Engineer: The target is Spore-associated protein A from Xanthomonas: MLFGLFGLAHAGAARADGCGGNLIDQKPVSIAGERVGELQLYYNSGNGKNCAVFAHLGSTRGKPLVTSVEVYVCKPNRTNCGVWQWDPWWDRDDGTYAYQAGPVRIDGRDKCVQAMGYLDYKGQTGVAVSGVHCR

The starting nanobody, numbered sequentially, is: QVQLVESGGGLVQPGGSLRLSCAASGFTMSKYFFNWYRQVPGQGLEWVTSILVNNQQFYADSVKGRFTVSRDNPKSTVSLQMNSLKPEDTGVYYCMARRIFGPPEFHWGQGTQVTVSS

This is the structural model for those sequences.
Amino acid sequence: MLFGLFGLAHAGAARADGCGGNLIDQKPVSIAGERVGELQLYYNSGNGKNCAVFAHLGSTRGKPLVTSVEVYVCKPNRTNCGVWQWDPWWDRDDGTYAYQAGPVRIDGRDKCVQAMGYLDYKGQTGVAVSGVHCR
Amino acid sequence: QVQLVESGGGLVQPGGSLRLSCAASGFTMSKYFFNWYRQVPGQGLEWVTSILVNNQQFYADSVKGRFTVSRDNPKSTVSLQMNSLKPEDTGVYYCMARRIFGPPEFHWGQGTQVTVSS
Repeated sequence: MLFGLFGLAHAGAARADGCGGNLIDQKPVSIAGERVGELQLYYNSGNGKNCAVFAHLGSTRGKPLVTSVEVYVCKPNRTNCGVWQWDPWWDRDDGTYAYQAGPVRIDGRDKCVQAMGYLDYKGQTGVAVSGVHCR
Repeated sequence: QVQLVESGGGLVQPGGSLRLSCAASGFTMSKYFFNWYRQVPGQGLEWVTSILVNNQQFYADSVKGRFTVSRDNPKSTVSLQMNSLKPEDTGVYYCMARRIFGPPEFHWGQGTQVTVSS
């Protein structure tokens, strides 16, 4: 029986394995009127890291789909970090997954951080972008 | 192969408007995020705006409320409507496409000059 945290994962369909800390942002993605994925962003005060996953929801759980998640450091004092800014301070996971992309991590101490997630389903790409979270 | 070509730049008085166009040949538009950057004299390259595959739009604070980005996937174009232009908006405007899946690749146009001057 491996279910140590299995019961806790119920709320977390949304709660991603491999991210420690507290959930600080959630952004759902809908395709064709169905909620099919969710970007989740965490902060762990014990190690100062932000962690992100993009979880499949509903009909996409268990379906191998092209899925990506990334987390990156923003320039200070922005309400939006120019989400396409190339910056060596980022982490990304991209592949064909059945349940989630990630976890991905970055040091969030004294930084502003943002995450993005993507899911390709039914010929459309769903996108979620977190808020900017500063420490 | 892929190519981005910007057009619509020119000379305009303060308070005026311009509409830039980015023709994106060879792209599967639904697989790319599109961006506008500008090179301002005496400064580095500055991010202006981005438009996602789902048409969600993001703007630099300096242009919010004055600029509007749009995309027309059937016509393979991305546009930037620039209103209430200021001298500080003077620069070379570049269209940039980023691939959304797989290794990041960045494709740049050659730019179009915008000059805001009395």

Analyst: All structures and binding effects here are computed, not measured.

Engineer: What's the binding verdict on p.Phe58Tyr/p.Gly102Arg/p.Phe106Tyr?

Analyst: Unfavorable: weaker predicted binding, so the starting design remains the template. In CDR3, Arg102 forms a salt bridge with target Asp94 but loses glycine's backbone hydrogen bonds to target Arg92 and Asp94, possibly a poor trade. Tyr106 reaches target Trp86, while CDR2's Tyr58 still meets target Val129.

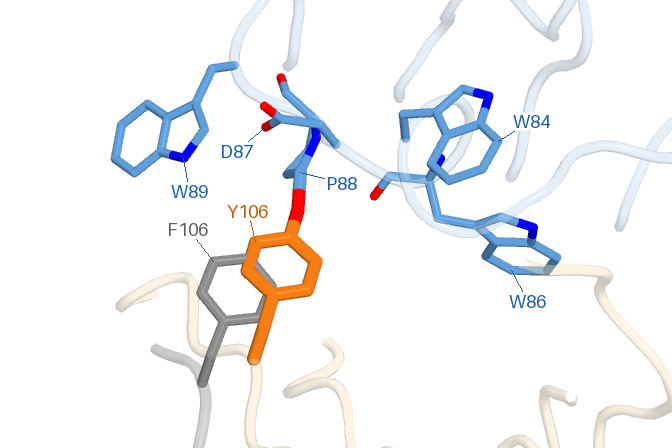
Binder p.Phe106Tyr near target Trp84 and Trp86, with the old side chain gray, the new orange and target residues blue. Dashes in these pictures mark polar contacts in a single prediction; a bond that most other predictions lack is treated as absent in the text.

Engineer: Where does p.Lys31Tyr/p.Leu52Gln stand relative to the template?

Analyst: Far behind in predicted binding, with no reliable placement on the target. CDR1's Lys31 only grazes the target, but CDR2's Leu52 rests against target Met116, a greasy contact that polar glutamine may suit poorly.

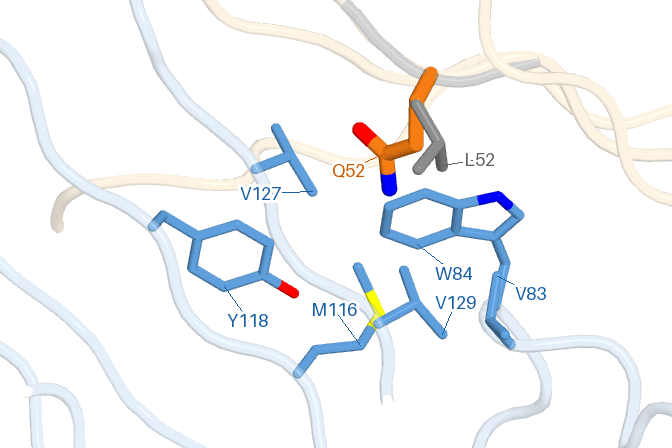
Binder p.Leu52Gln near target Met116 and Val127, with the variant overlaid on the earlier pose.

Engineer: Briefly: p.Phe33His/p.Tyr59Thr and binding?

Analyst: A predicted improvement, making this the template. CDR1's position 33 trades contact with target Met116 for packing and a hydrogen bond with target Tyr118, plausibly because histidine offers both a ring and polar nitrogens. CDR2's position 59 has no stable contact either way, though it could contribute indirectly.

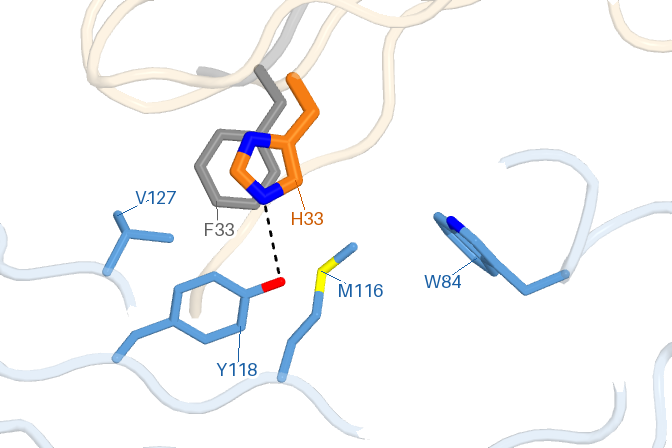
Binder p.Phe33His beside target Met116 and Tyr118.

Engineer: Statement: p.Phe101Leu/p.Phe106Leu would impair recognition of the target. True?

Analyst: True, predicted recognition falls sharply. In CDR3, Phe101 spans target Val66, Ser68, Tyr118, Asp120 and Thr125. Leucine keeps only Val66 and Tyr118, suggesting it underfills the site. Position 106 also shifts from target Trp84 and Gln85 to Trp86.

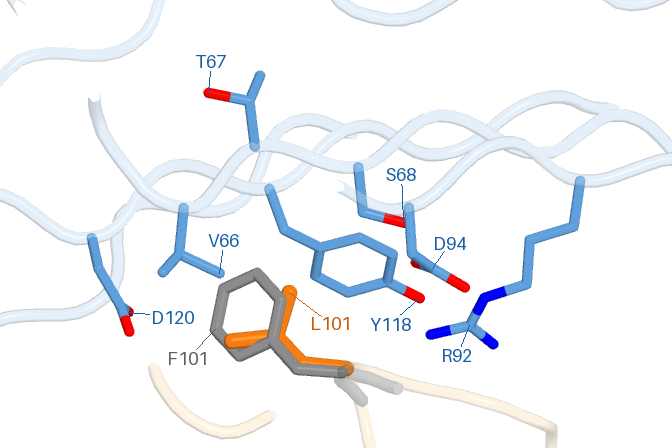
Binder p.Phe101Leu among target Val66, Ser68, Tyr118 and Asp120.

Engineer: What's the verdict on p.His33Gln/p.Gly102Ser?

Analyst: Unfavorable: binding is predicted to weaken. Gln33, polar but ringless, loses the hydrogen bond to target Tyr118 and merely brushes it. Ser102 bonds to target Asp94 but gives up the backbone bond to target Arg92. Either loss could matter.

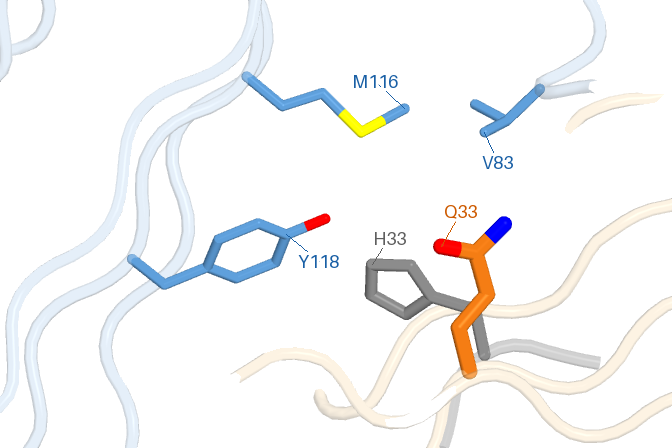
Binder p.His33Gln near target Val83 and Tyr118.

Engineer: How does p.Arg99Ser/p.Gly102His/p.Phe106Tyr compare with the template?

Analyst: It is predicted to be far behind, and no dependable pose emerges. Among these CDR3 residues, Arg99 hardly meets the target and Phe106 lies against target Trp84 and Gln85. Gly102 brings its backbone close to the target, where histidine may not fit.

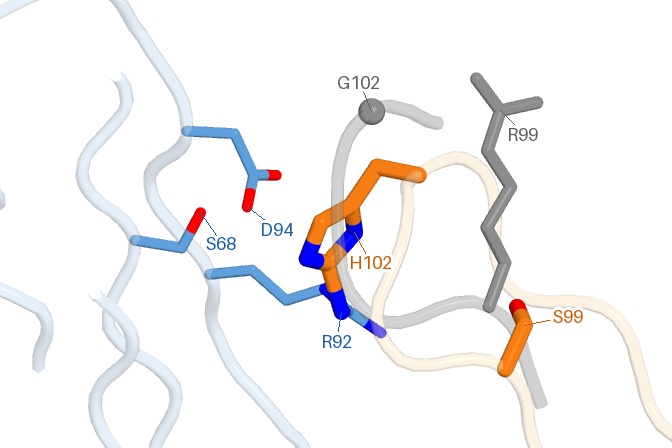
Binder p.Gly102His and p.Arg99Ser near target Arg92 and Asp94.

Engineer: Briefly: p.Gln57Thr/p.Pro104Ile/p.Phe106Lys and binding?

Analyst: They improve it in the prediction, and all enter the template. CDR3's Ile104 keeps proline's contact with target Trp90 and adds target Arg92, perhaps through its longer hydrophobic reach. Lys106 only skims target Trp86, so a ring there seems dispensable. CDR2's position 57 stays out of steady contact.

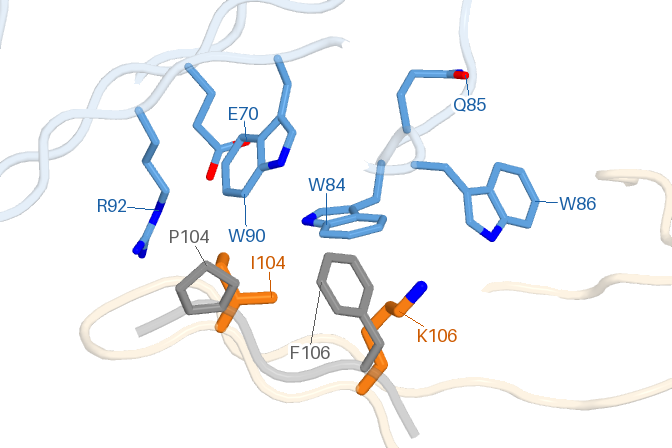
Binder p.Pro104Ile and p.Phe106Lys near target Trp86, Trp90 and Arg92.

Engineer: Would p.Phe101Trp/p.Ile104Gly impair recognition?

Analyst: Yes, it is predicted to suffer. The larger Trp101 retains much of phenylalanine's site but loses target Leu119 and Thr125. Gly104 has no side chain to lay against target Trp90 and Arg92, and those contacts vanish.

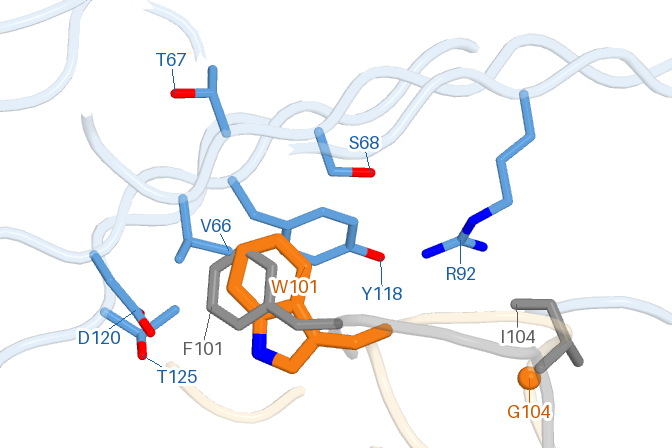
Binder p.Phe101Trp and p.Ile104Gly with target Val66, Arg92, Tyr118 and Thr125.

Engineer: What's the binding verdict on p.Arg98Thr/p.Ile100Trp?

Analyst: Unfavorable: weaker computed binding. In CDR3, short, neutral Thr98 loses arginine's salt bridge to target Glu70 and hydrogen bond to target Tyr118. Trp100 drops the backbone bond to target Arg92 and enters the site of binder Phe101, apparently pushing it off target Ser68, Tyr118 and Leu119.

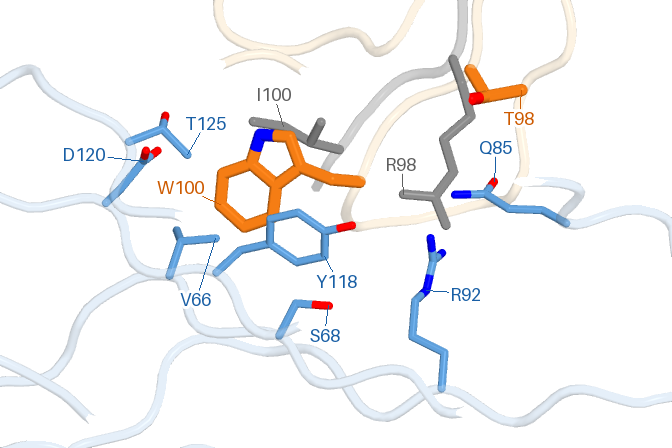
Binder p.Ile100Trp and p.Arg98Thr near target Ser68, Arg92 and Tyr118.

Engineer: Where does p.Val53Asp/p.Asn54Val/p.Phe58Asn stand?

Analyst: Far behind the template, as modelled. Along CDR2, position 53 leaves target Thr125, 54 leaves target Val127, and 58 exchanges target Val129 for a hydrogen bond to the backbone of target Cys81. Binder His33 also loses its bond to target Tyr118. The new contacts apparently cannot compensate.

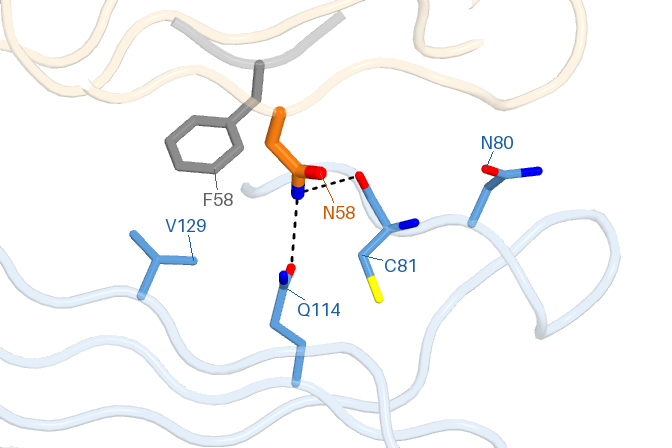
Binder p.Phe58Asn near target Cys81 and Val129.

Engineer: Briefly: p.Leu52Tyr/p.Phe101Tyr/p.Ile104Val and binding?

Analyst: A large predicted impairment. Tyr52 presses closer to target Val83, Met116 and Val129. Tyr101 hydrogen-bonds to target Asp120 but loses target Thr67, Ser68, Leu119 and Thr125, so its hydroxyl may displace the ring. The shorter Val104 no longer reaches target Arg92, and binder Ile100 loses its backbone bond there.

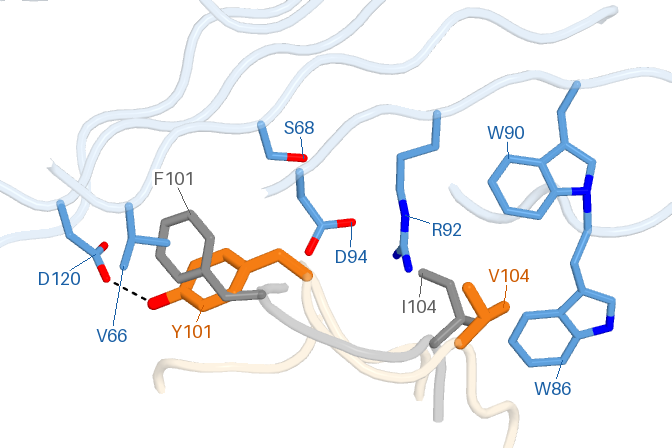
Binder p.Phe101Tyr and p.Ile104Val with target Ser68, Trp90, Arg92 and Asp120.

Engineer: Statement: p.Leu52Trp/p.Gln56Leu would impair recognition. True?

Analyst: True, according to the prediction. Trp52 leans on target Met116 and Val129, which leucine touches lightly, and CDR2's Leu56 newly meets Val129 too. But binder Phe58 moves from Val129 to target Asn80, and framework Trp47 loses target Gly82. The added bulk may simply displace neighbors.

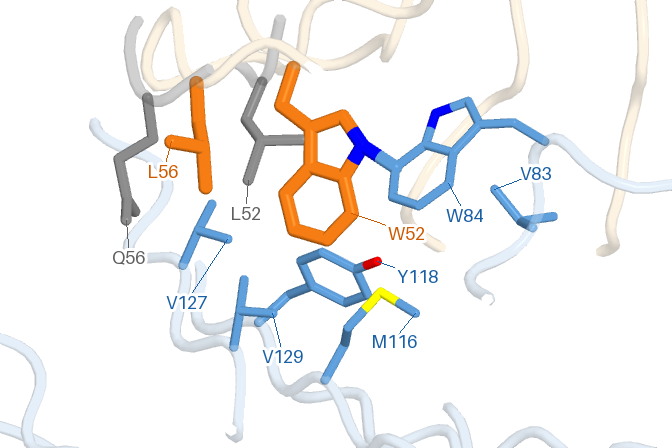
Binder p.Leu52Trp and p.Gln56Leu near target Met116 and Val129.

Engineer: What's the verdict on p.Leu52Pro/p.Phe58Leu/p.Ile100Phe?

Analyst: Unfavorable: much weaker predicted binding, without a trustworthy pose. Proline could distort CDR2, Leu58 offers target Val129 less surface, and Phe100 could crowd binder Phe101. The effects can't be separated.

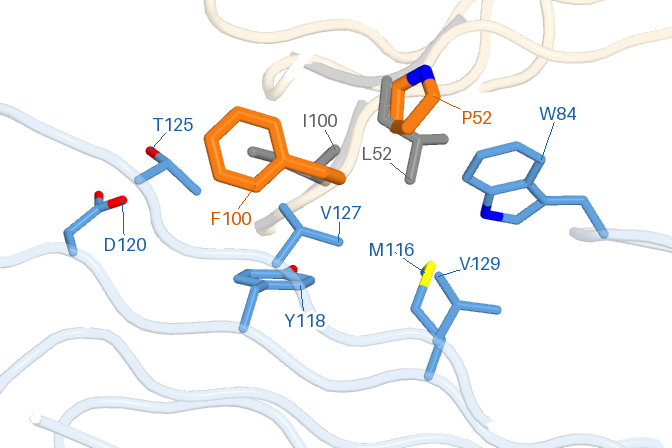
Binder p.Ile100Phe and p.Leu52Pro near target Met116, Tyr118 and Thr125.

Engineer: How does p.Asn54Asp/p.Ile100Val compare with the template?

Analyst: It is predicted to be ahead, and replaces it. Asp54 keeps asparagine's shape and its contact with target Val127. Val100 preserves the backbone bond to target Arg92 and switches from target Thr125 to Tyr118. A compact side chain may fit better here, though the new charge at 54 could also help.

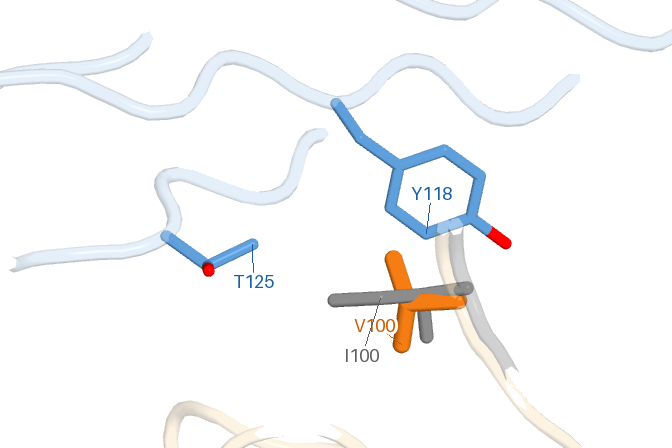
Binder p.Ile100Val with target Tyr118 and Thr125.

Engineer: Briefly: p.Phe58Tyr/p.Gly102Asp and binding?

Analyst: Predicted binding drops steeply, and the placement is uncertain. Tyr58 adds a hydroxyl to a ring that meets target Asn80 and Val129. Asp102 puts a side chain, and a like charge, where glycine bonds to target Asp94. Both are suspects.

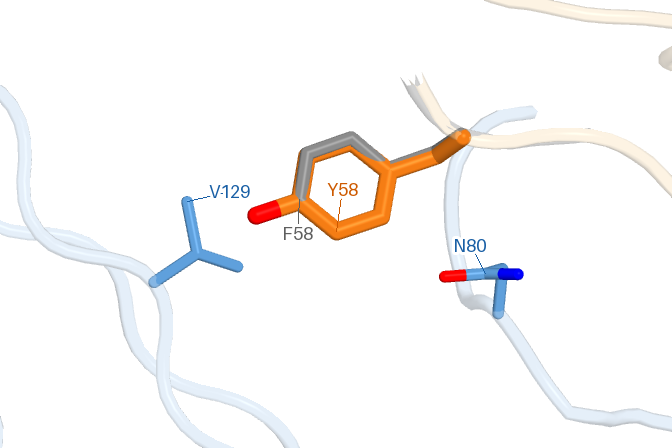
Binder p.Phe58Tyr near target Asn80 and Val129, with the variant overlaid on the earlier pose.

Engineer: Would p.Thr59Tyr/p.Ile104Pro impair recognition?

Analyst: Yes, heavily in the prediction. Both mutations restore starting residues. Thr59 by now makes a backbone hydrogen bond with target Asn80, which Tyr59 lacks. Pro104 keeps target Trp90 but not Arg92, and binder Arg98 loses its bond to target Tyr118.

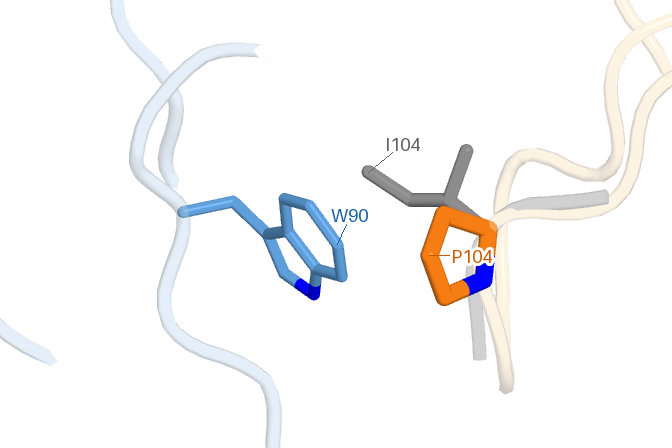
Binder p.Ile104Pro beside target Trp90, with the old binder overlaid on the new pose.

Engineer: What's the binding verdict on p.Phe34Met/p.Phe58Leu?

Analyst: Favorable: stronger predicted binding, giving a new template. CDR1's Met34 has no steady target contact, like the phenylalanine before it. Leu58 keeps target Asn80 but releases Val129, and binder Arg98 loses its bond to target Tyr118. These contacts don't explain the gain.

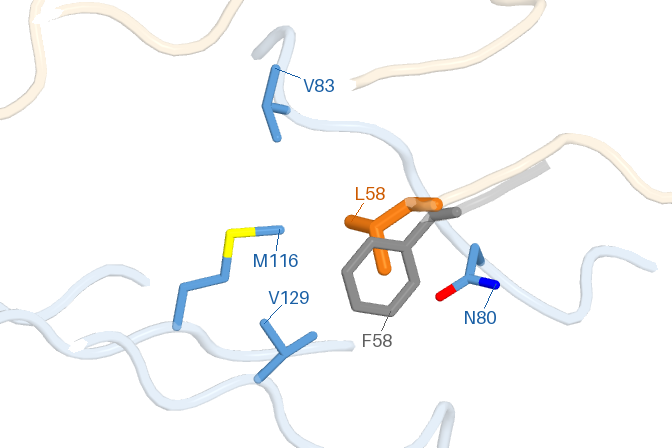
Binder p.Phe58Leu near target Asn80 and Val129.

Engineer: Where does p.Arg98Gln/p.Gly102Gln stand?

Analyst: Far behind in predicted binding, with no convincing pose. Neutral Gln98 avoids the like charge of target Arg92 but cannot form the salt bridge to target Glu70. Gln102 may obstruct the backbone's approach to target Arg92 and Asp94.

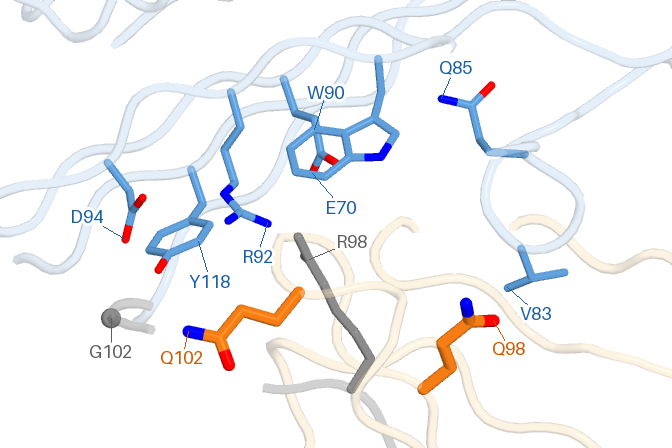
Binder p.Arg98Gln and p.Gly102Gln near target Glu70, Arg92 and Asp94.

Engineer: Which design is best overall?

Analyst: The template from the p.Phe34Met/p.Phe58Leu variant, predicted to bind far better than the start, with a confidently modelled interface: QVQLVESGGGLVQPGGSLRLSCAASGFTMSKYHMNWYRQVPGQGLEWVTSILVDNQTLTADSVKGRFTVSRDNPKSTVSLQMNSLKPEDTGVYYCMARRVFGPIEKHWGQGTQVTVSS

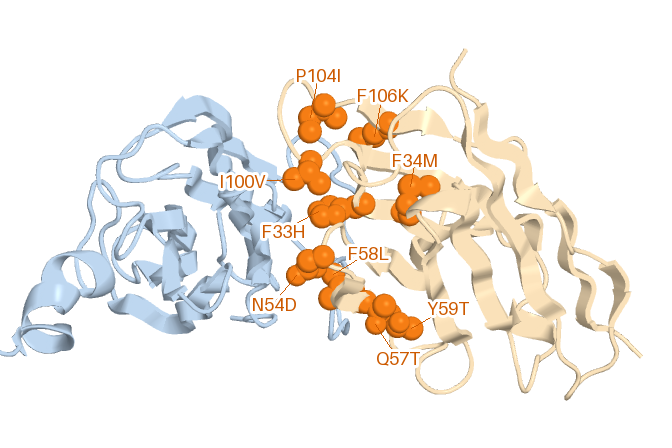
The final complex, with the target pale blue, the binder pale orange and side chains changed from the start as orange spheres.

Engineer: What does this target want from a binder?

Analyst: Every variant combines mutations, so individual preferences are inferences. The predictions favor a CDR3 with Phe101 spread across the target strands from Val66 to Tyr118 and Thr125, flanked by compact Val100 and side-chain-free Gly102, whose backbones bond to target Arg92 and, for glycine, Asp94. They favor positive Arg98 against target Glu70, hydrophobic Ile104 across target Trp90 and Arg92, and the polar ring of His33 at target Tyr118.

Around that core, binder Val53 and Asp54 meet target Thr125 and Val127, while Trp47, Leu58 and Asp61 hold the target loop from Thr79 to Gly82. The predictions argue against replacing binder Leu52, Arg98 or Phe101, placing an aromatic at 100, shortening 104, or adding any side chain at 102.